We start with a 66-residue minibinder that lays three helices and their loops against an HD superfamily hydrolase involved in NAD metabolism, from Oceanotoga.

The target sequence, possibly a single domain: MNEIDFIKKEIEENLSERRLKHVYSVKDYIEKLSKIFSLDSKKCEIAALGHDIFREKNSKTLMEQAKKYKLNLKMYEINYPLLLHGKIAALYLKEKYELDEEIYQAIYYHTSGCINSNDITKALVISDSAEQTRDYKGVEELRKISEKSLDEAYNYVMKGKITYALKNRLLILDETIEYWNKHVLEVQI

The starting binder: GRLSPFFESITLDDEDLVAARLYYFYVNGPEGEDAEVIRALFQAFQDAEGEEQYEVLEAFVEFANE

In silico complex, binder last:
């Protein structure tokens, strides 16, 4: 059984039908991006299929995995362990399959984004926000941008995470702010 | 609704956003009887796996919109 077939079996056994629909919709979206931007389609598929493997685990299980992998936890991750699901998925898959570093980064940081993102990471973050089941204000604009520029679409998602959080008084993840500050500092006037 | 001053409506198509809202109200929400319901919903969400996570968010949305 190849790597992709094994991951498919694992998510089909462990995820609800609703979460599986999201995961396969992300896979379809990232496949489209891989063709437009000439990305490694196998890496994109593995990143999409693997990114939510821990998404439906309870907080006790997530904290046990965080201890196993000796993760340094932020205060908000201790209080809301579901935020760890990407980091734990990346570590789990790396332990099982010698995961490529680009795929590892993509899954590890898919919820927050990160500074120095590789193109698989950008494609996954975009696809997670733009896949066909999404129906928030701005999703059609993101889809349009994503067909033209990977970097502009990624910036649109990261800006959207921050503006939505501010508007709704929600937590902003550290990596999301670090990316945005670095992005702004790199823009030349 | 009970929590309607904070949002007009939400749909479960945005599970991550609904969960973030539940966390927000757990930390910063109302006092009294409504706070007890929010704490119970948040604890239930923390304990839930699979489809139960969605069911807890459904209950939160119904409570918030009452």
């Amino acid at each position: 059984m190849n790597e992709i077939d094994f991951i498919k079996k694992e998510i089909e056994e462990n995820l609800s039908e609703r979460r599986l629909k999201h995961v396969y919709s992300v896979k379809d979206y990232i496949e489209k991006l891989s063709k437009i931007f000439s990305l490694d389609s196998k890496k994109c598929e593995i990143a999409a299929l693997g990114h939510d493997i821990f998404r439906e685990k309870n907080s006790k299980t997530l904290m046990e995995q965080a201890k196993k992998y000796k993760l340094n936890l932020k205060m908000y991750e201790i209080n809301y362990p579901l935020l760890l699901h990407g980091k734990i998925a990346a570590l789990y898959l790396k332990e099982k399959y010698e995961l490529d570093e680009e795929i590892y980064q993509a899954i590890y940081y898919h919820t927050s984004g990160c500074i120095n993102s590789n193109d698989i990471t950008k494609a996954l973050v975009i696809s997670d926000s733009a896949e066909q089941t999404r129906d928030y204000k701005g999703v059609e604009e993101l889809r349009k941008i994503s067909e033209k520029s990977l970097d502009e679409a990624y910036n649109y998602v990261m800006k959207g995470k921050i503006t939505y959080a501010l508007k709704n008084r929600l937590l902003i993840l550290d990596e999301t702010i670090e990316y945005w500050n670095k992005h702004v500092l790199e823009v030349q006037i | 609704g009970r929590l309607s001053p904070f949002f007009e409506s939400i749909t479960l198509d945005d599970e991550d956003l609904v969960a973030a809202r539940l966390y927000y109200f757990y930390v910063n929400g109302p006092e009294g009887e409504d706070a007890e319901v929010i704490r119970a919903l948040f604890q239930a969400f923390q304990d839930a796996e699979g489809e139960e996570q969605y069911e807890v968010l459904e209950a939160f949305v119904e409570f918030a919109n009452e």

On binder helix 1, E15 and D16 pair with target arginines R18, R19 and R55, while later turns rest against the target's Y80, Y164 and N168 to L170. The stretch from helix 2 into helix 3 follows target residues R55 to S59. The effects on binding described here are plausible, but structures and outcomes alike are computed, not measured.

We begin with R21→S and Q53→A, and the variant is expected to be a far weaker binder. Binder R21 normally hydrogen-bonds to target N168, and binder Q53 to target R55 and the K57 backbone. Shorter side chains probably cannot reach these partners, though the variant has no reliable placement to inspect.

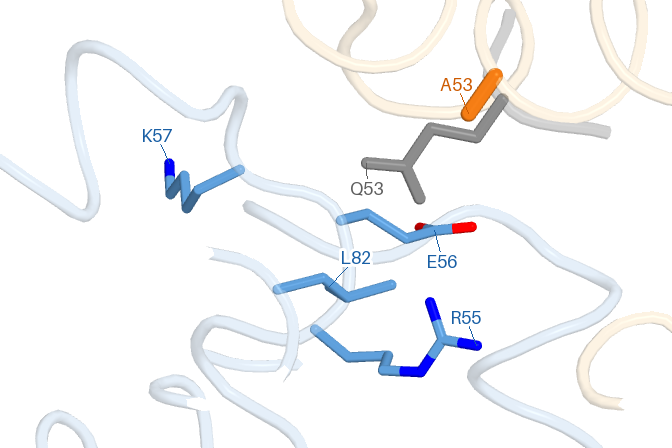
Q53→A beside target R55, E56, K57 and L82, with the old side chain gray, the new one orange and target residues blue. Dashes in these pictures mark polar contacts in a single prediction; the description keeps to bonds found in a majority of the models.

Next, A20→V, D47→N and Y54→L together score below the starting design. All three keep their respective target neighbors, L170, N58 (only faintly) and R18, and new contacts even appear elsewhere. The contacts do not explain the decline.

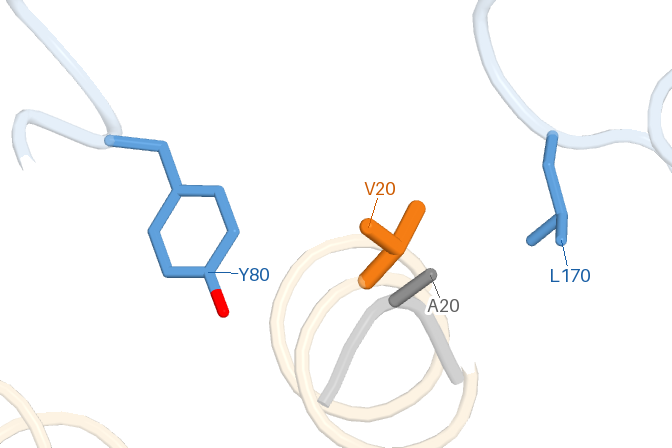
A20→V with target Y80 and L170.

With A20→L, Q46→M and Y54→H, predicted binding is about unchanged. Binder position 20 trades target L170 for Y80, and the histidine adds a hydrogen bond to target R18. Methionine gives up the side-chain hydrogen bond to target S59 but keeps the backbone pairing and reaches P81, so gains and losses may cancel.

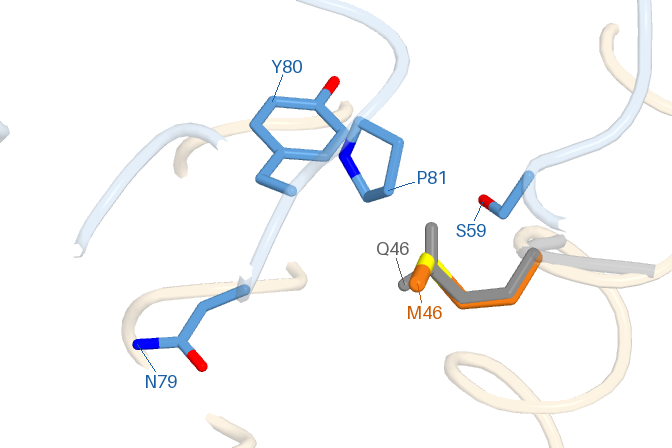
Q46→M with target S59, N79, Y80 and P81.

The variant carrying F6→W, Y23→M and G50→N is a poorer predicted binder. Tryptophan only grazes target R169, where phenylalanine rests snugly, and methionine holds target Y80 but loses N79. Binder position 50 keeps its backbone bond to target E56, leaving lost packing as the likelier cause.

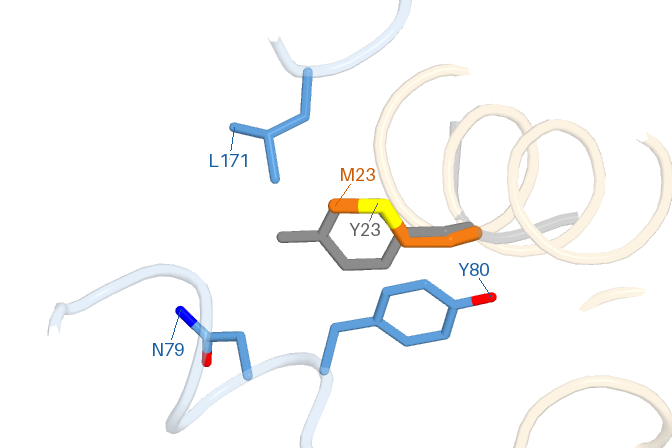
Y23→M with target N79, Y80 and L171.

Pairing F6→M with R21→M leaves the prediction roughly level. Binder position 6 lets go of target R169, and position 21 still lies against target N168 without the hydrogen bond. Neither lost contact seems essential.

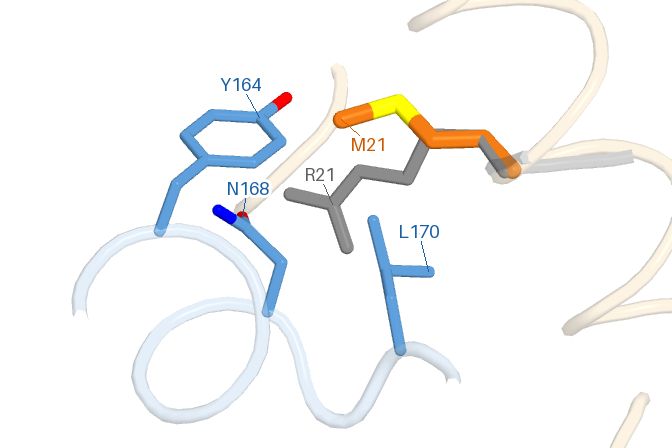
R21→M with target Y164, N168 and L170.

L17→I with Y54→R also scores about the same as the start. Isoleucine takes over leucine's contact with target Y164. The new arginine lies along target R18 as tyrosine does, and the closeness of like charges brings no evident net penalty.

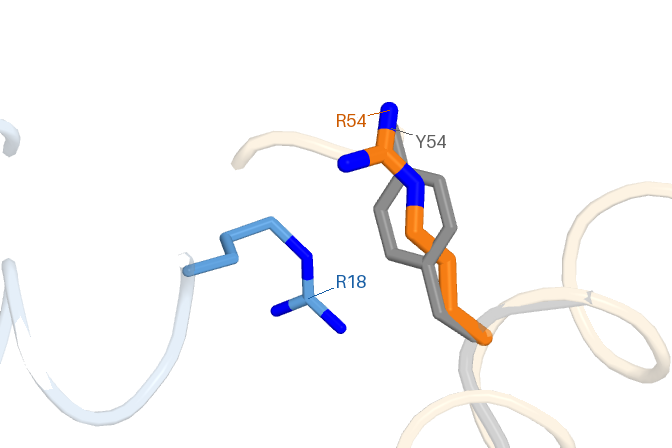
Y54→R with target R18.

Now take A20→N, R21→K and E51→D, which come out ahead in the prediction. Asparagine keeps alanine's contact with target L170 and adds a hydrogen bond to Y80, which binder F42 now also touches. Lysine stays against target N168 without arginine's hydrogen bond, and aspartate preserves the salt bridge to target R18. Better engagement of Y80 is a plausible cause, though no replacement is isolated. All three carry forward into the running best.

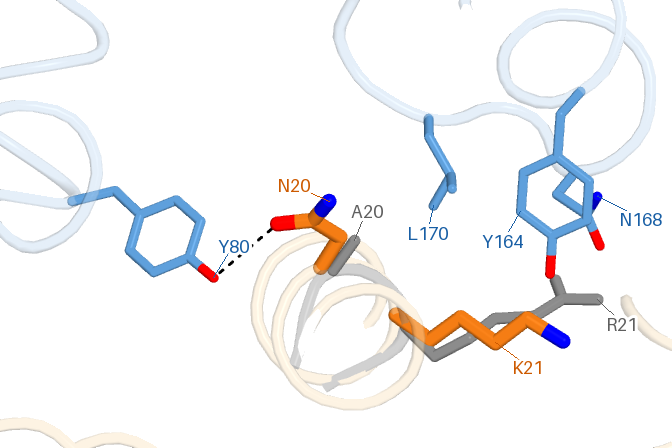
R21→K and A20→N with target Y80, Y164, N168 and L170.

On that background, D16→S and Y54→K are predicted to impair binding severely, and no dependable bound arrangement emerges. In the running best, binder D16 forms salt bridges with target R19 and R55, and binder Y54 leans on target R18. Removing an acid and adding a base probably suits this positive patch poorly.

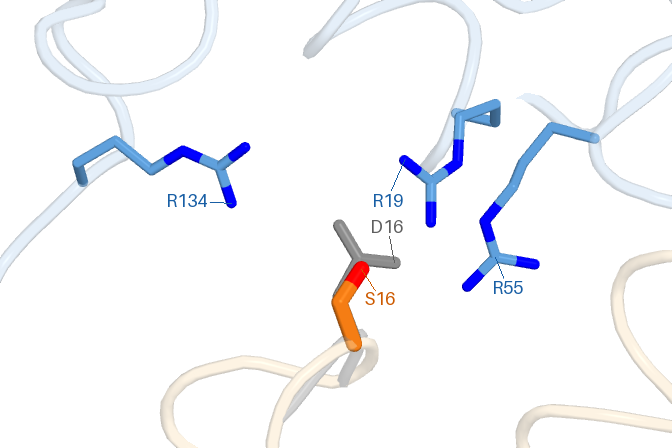
D16→S, laid onto the earlier design's pose, with target R19, R55 and R134.

The variant with F7→Y and L17→E is expected to be a stronger binder. Binder F7 has no consistent partner, whereas tyrosine, with its added hydroxyl, rests on target N168 and hydrogen-bonds to its backbone. Glutamate lies against target Y164 just as leucine does. The new bond may account for the gain, but the replacements arrive together, and both join the running best.

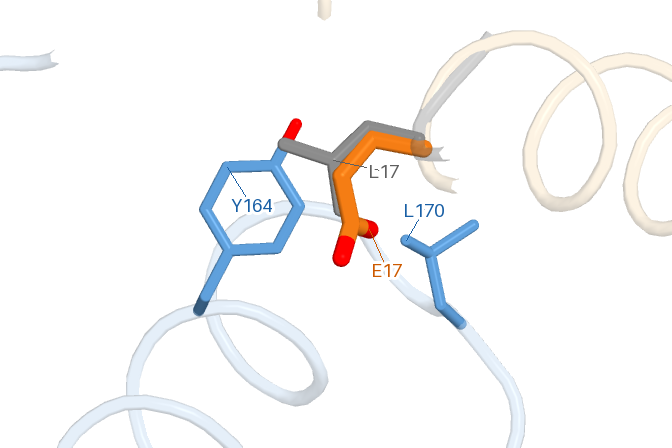
L17→E with target Y164 and L170.

Combining F6→N, N20→H and E49→A puts the design behind in the prediction. Histidine bonds to the backbone of target L171, giving up asparagine's hydrogen bonds to Y80, and binder F42 leaves Y80 too. Alanine loses glutamate's hold on target K57 and N58, while binder position 6 only brushes target R169. Any of these losses could contribute.

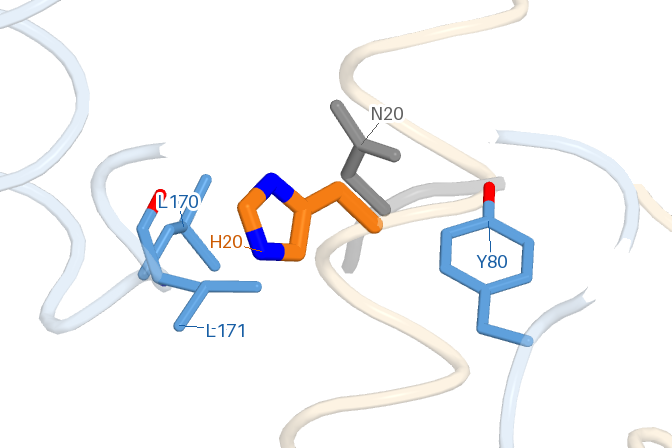
N20→H with target Y80, L170 and L171.

K21→Y, F45→K and Q46→D make a much poorer predicted binder. Tyrosine gains a hydrogen bond to target N168, but lysine fails to reproduce phenylalanine's hydrophobic contact with target L82. Aspartate, shorter than glutamine, still bonds to target S59 but loses the N79 backbone. Contacts also slip at binder F6, E15 and N20, suggesting a wider disturbance.

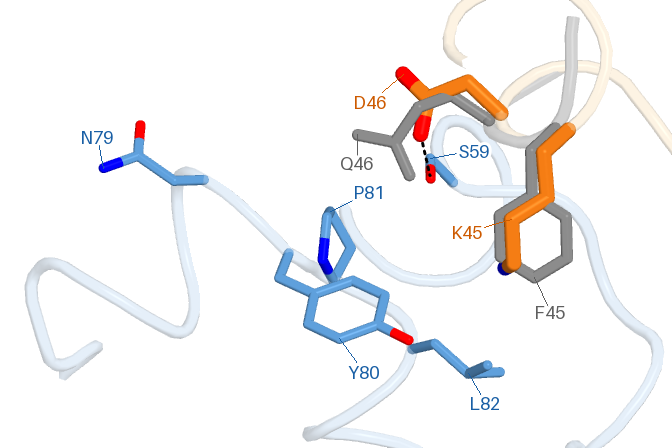
Q46→D and F45→K with target S59, N79, Y80, P81 and L82.

Swapping neighboring rings, F6→Y and Y7→F, makes little difference to predicted binding. Binder position 6 stays on target R169, while position 7 loses its hold on target N168. That cautions us against crediting Y7 alone for the earlier gain. The running best keeps F6 and Y7.

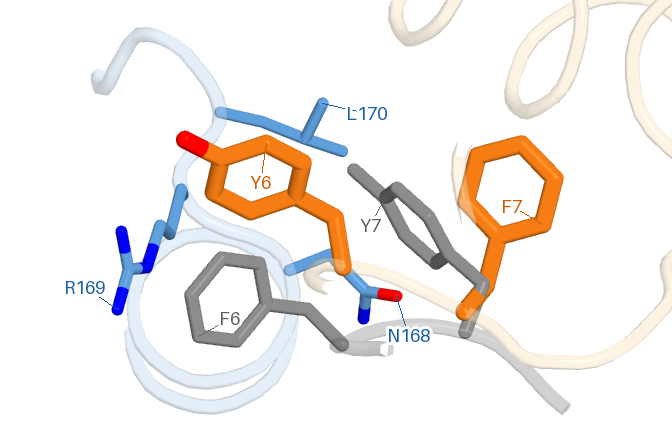
Y7→F and F6→Y with target N168, R169 and L170.

With Y23→D and F42→Y, the variant scores far below the running best and cannot be placed with confidence. Both original rings lie against target Y80, and binder Y23 also meets target N79. A short, charged aspartate probably covers that surface badly, though the added hydroxyl at position 42 may share the blame.

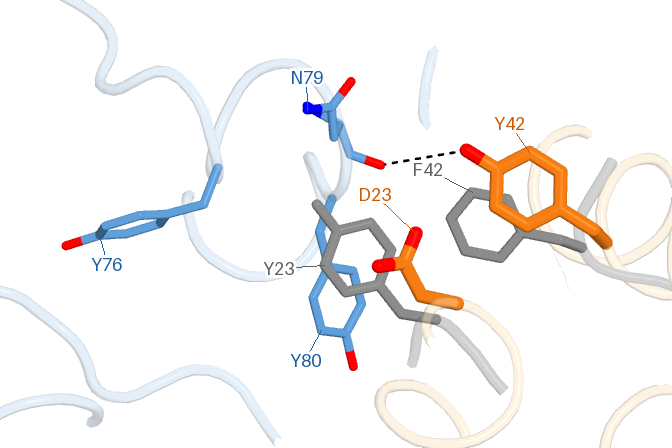
Y23→D and F42→Y, laid onto the earlier design's pose, with target Y76, N79 and Y80.

F6→E together with E15→N is expected to give a much weaker binder. Asparagine forfeits the salt bridges from binder E15 to target R18 and R19, and binder D51 loses its own to R18. Binder position 6 hardly reaches target R169. New hydrogen bonds from binder Y54 to target R19 and E56 apparently cannot make up for these losses.

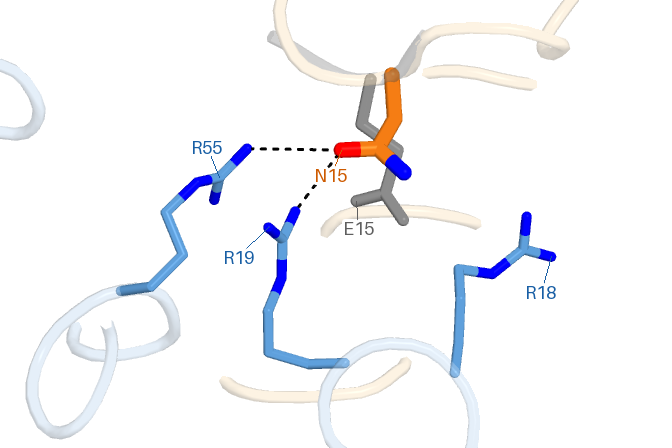
E15→N with target R18, R19 and R55.

The replacements F25→L and E52→K are predicted to improve binding, and both enter the running best. Neither position touches the target consistently, before or after, and binder F6 actually loses its packing against target R169. An effect on the binder's fold or overall charge is conceivable, but the contacts offer no explanation.

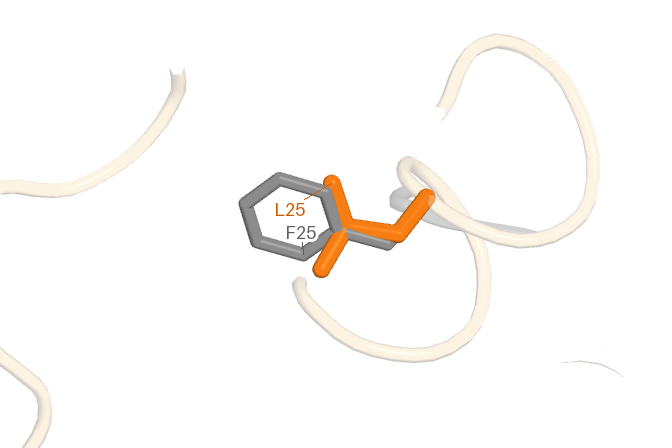
F25→L, with no target residue close enough to be drawn.

D14→E, F42→Q and E49→K come out far behind in the prediction, with no trustworthy bound structure. In the running best, these binder positions respectively form a salt bridge with target R134, rest on Y80, and lie along K57 and N58. Placing lysine beside target K57 and removing a ring from Y80 are both plausible costs, but we cannot separate the three replacements.

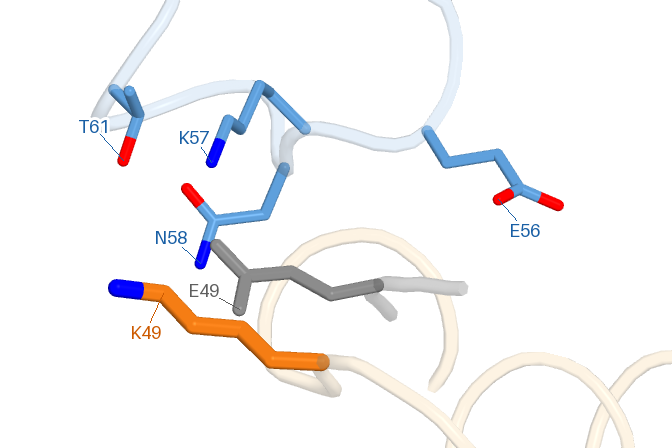
E49→K, laid onto the earlier design's pose, with target E56, K57, N58 and T61.

The best design overall therefore carries F7→Y, L17→E, A20→N, R21→K, F25→L, E51→D and E52→K. It is a far better predicted binder than the start, and its interface is modelled with confidence.

Its sequence: GRLSPFYESITLDDEDEVANKLYYLYVNGPEGEDAEVIRALFQAFQDAEGDKQYEVLEAFVEFANE

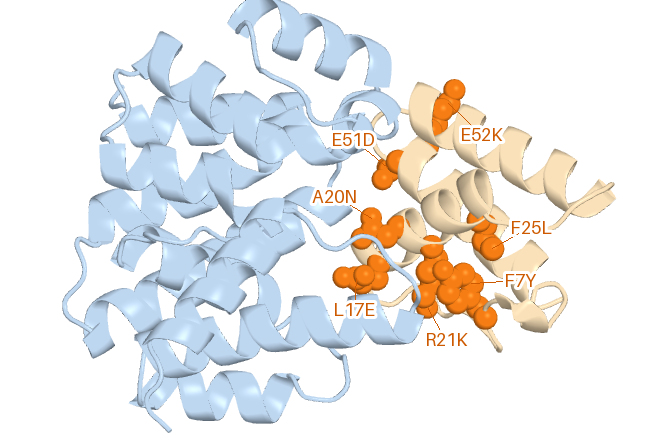
The whole final complex, with the target pale blue, the binder pale orange and side chains that differ from the start as orange spheres.

So what does this target want? The predictions favor acids facing its arginines: binder D14 at target R134, E15 at R18 and R19, D16 at R55, and D51 at R18. Around target Y80 and L82, they favor the binder's aromatic Y23, F42 and F45, with a small hydrogen-bonding side chain such as asparagine at position 20. Along target R55 to S59, they favor keeping the side-chain and backbone hydrogen bonds of binder Q46, E49, G50 and Q53.

Binder positions 7, 17 and 21, near target Y164 and N168, appear more flexible, and positions away from the interface can matter too. Since every variant combines replacements, the warnings are inferences: avoid neutralizing binder positions 15 and 16, putting charged or small polar residues in place of the rings at 23, 42 and 45, truncating 49 or 53, and reversing the charge at 49.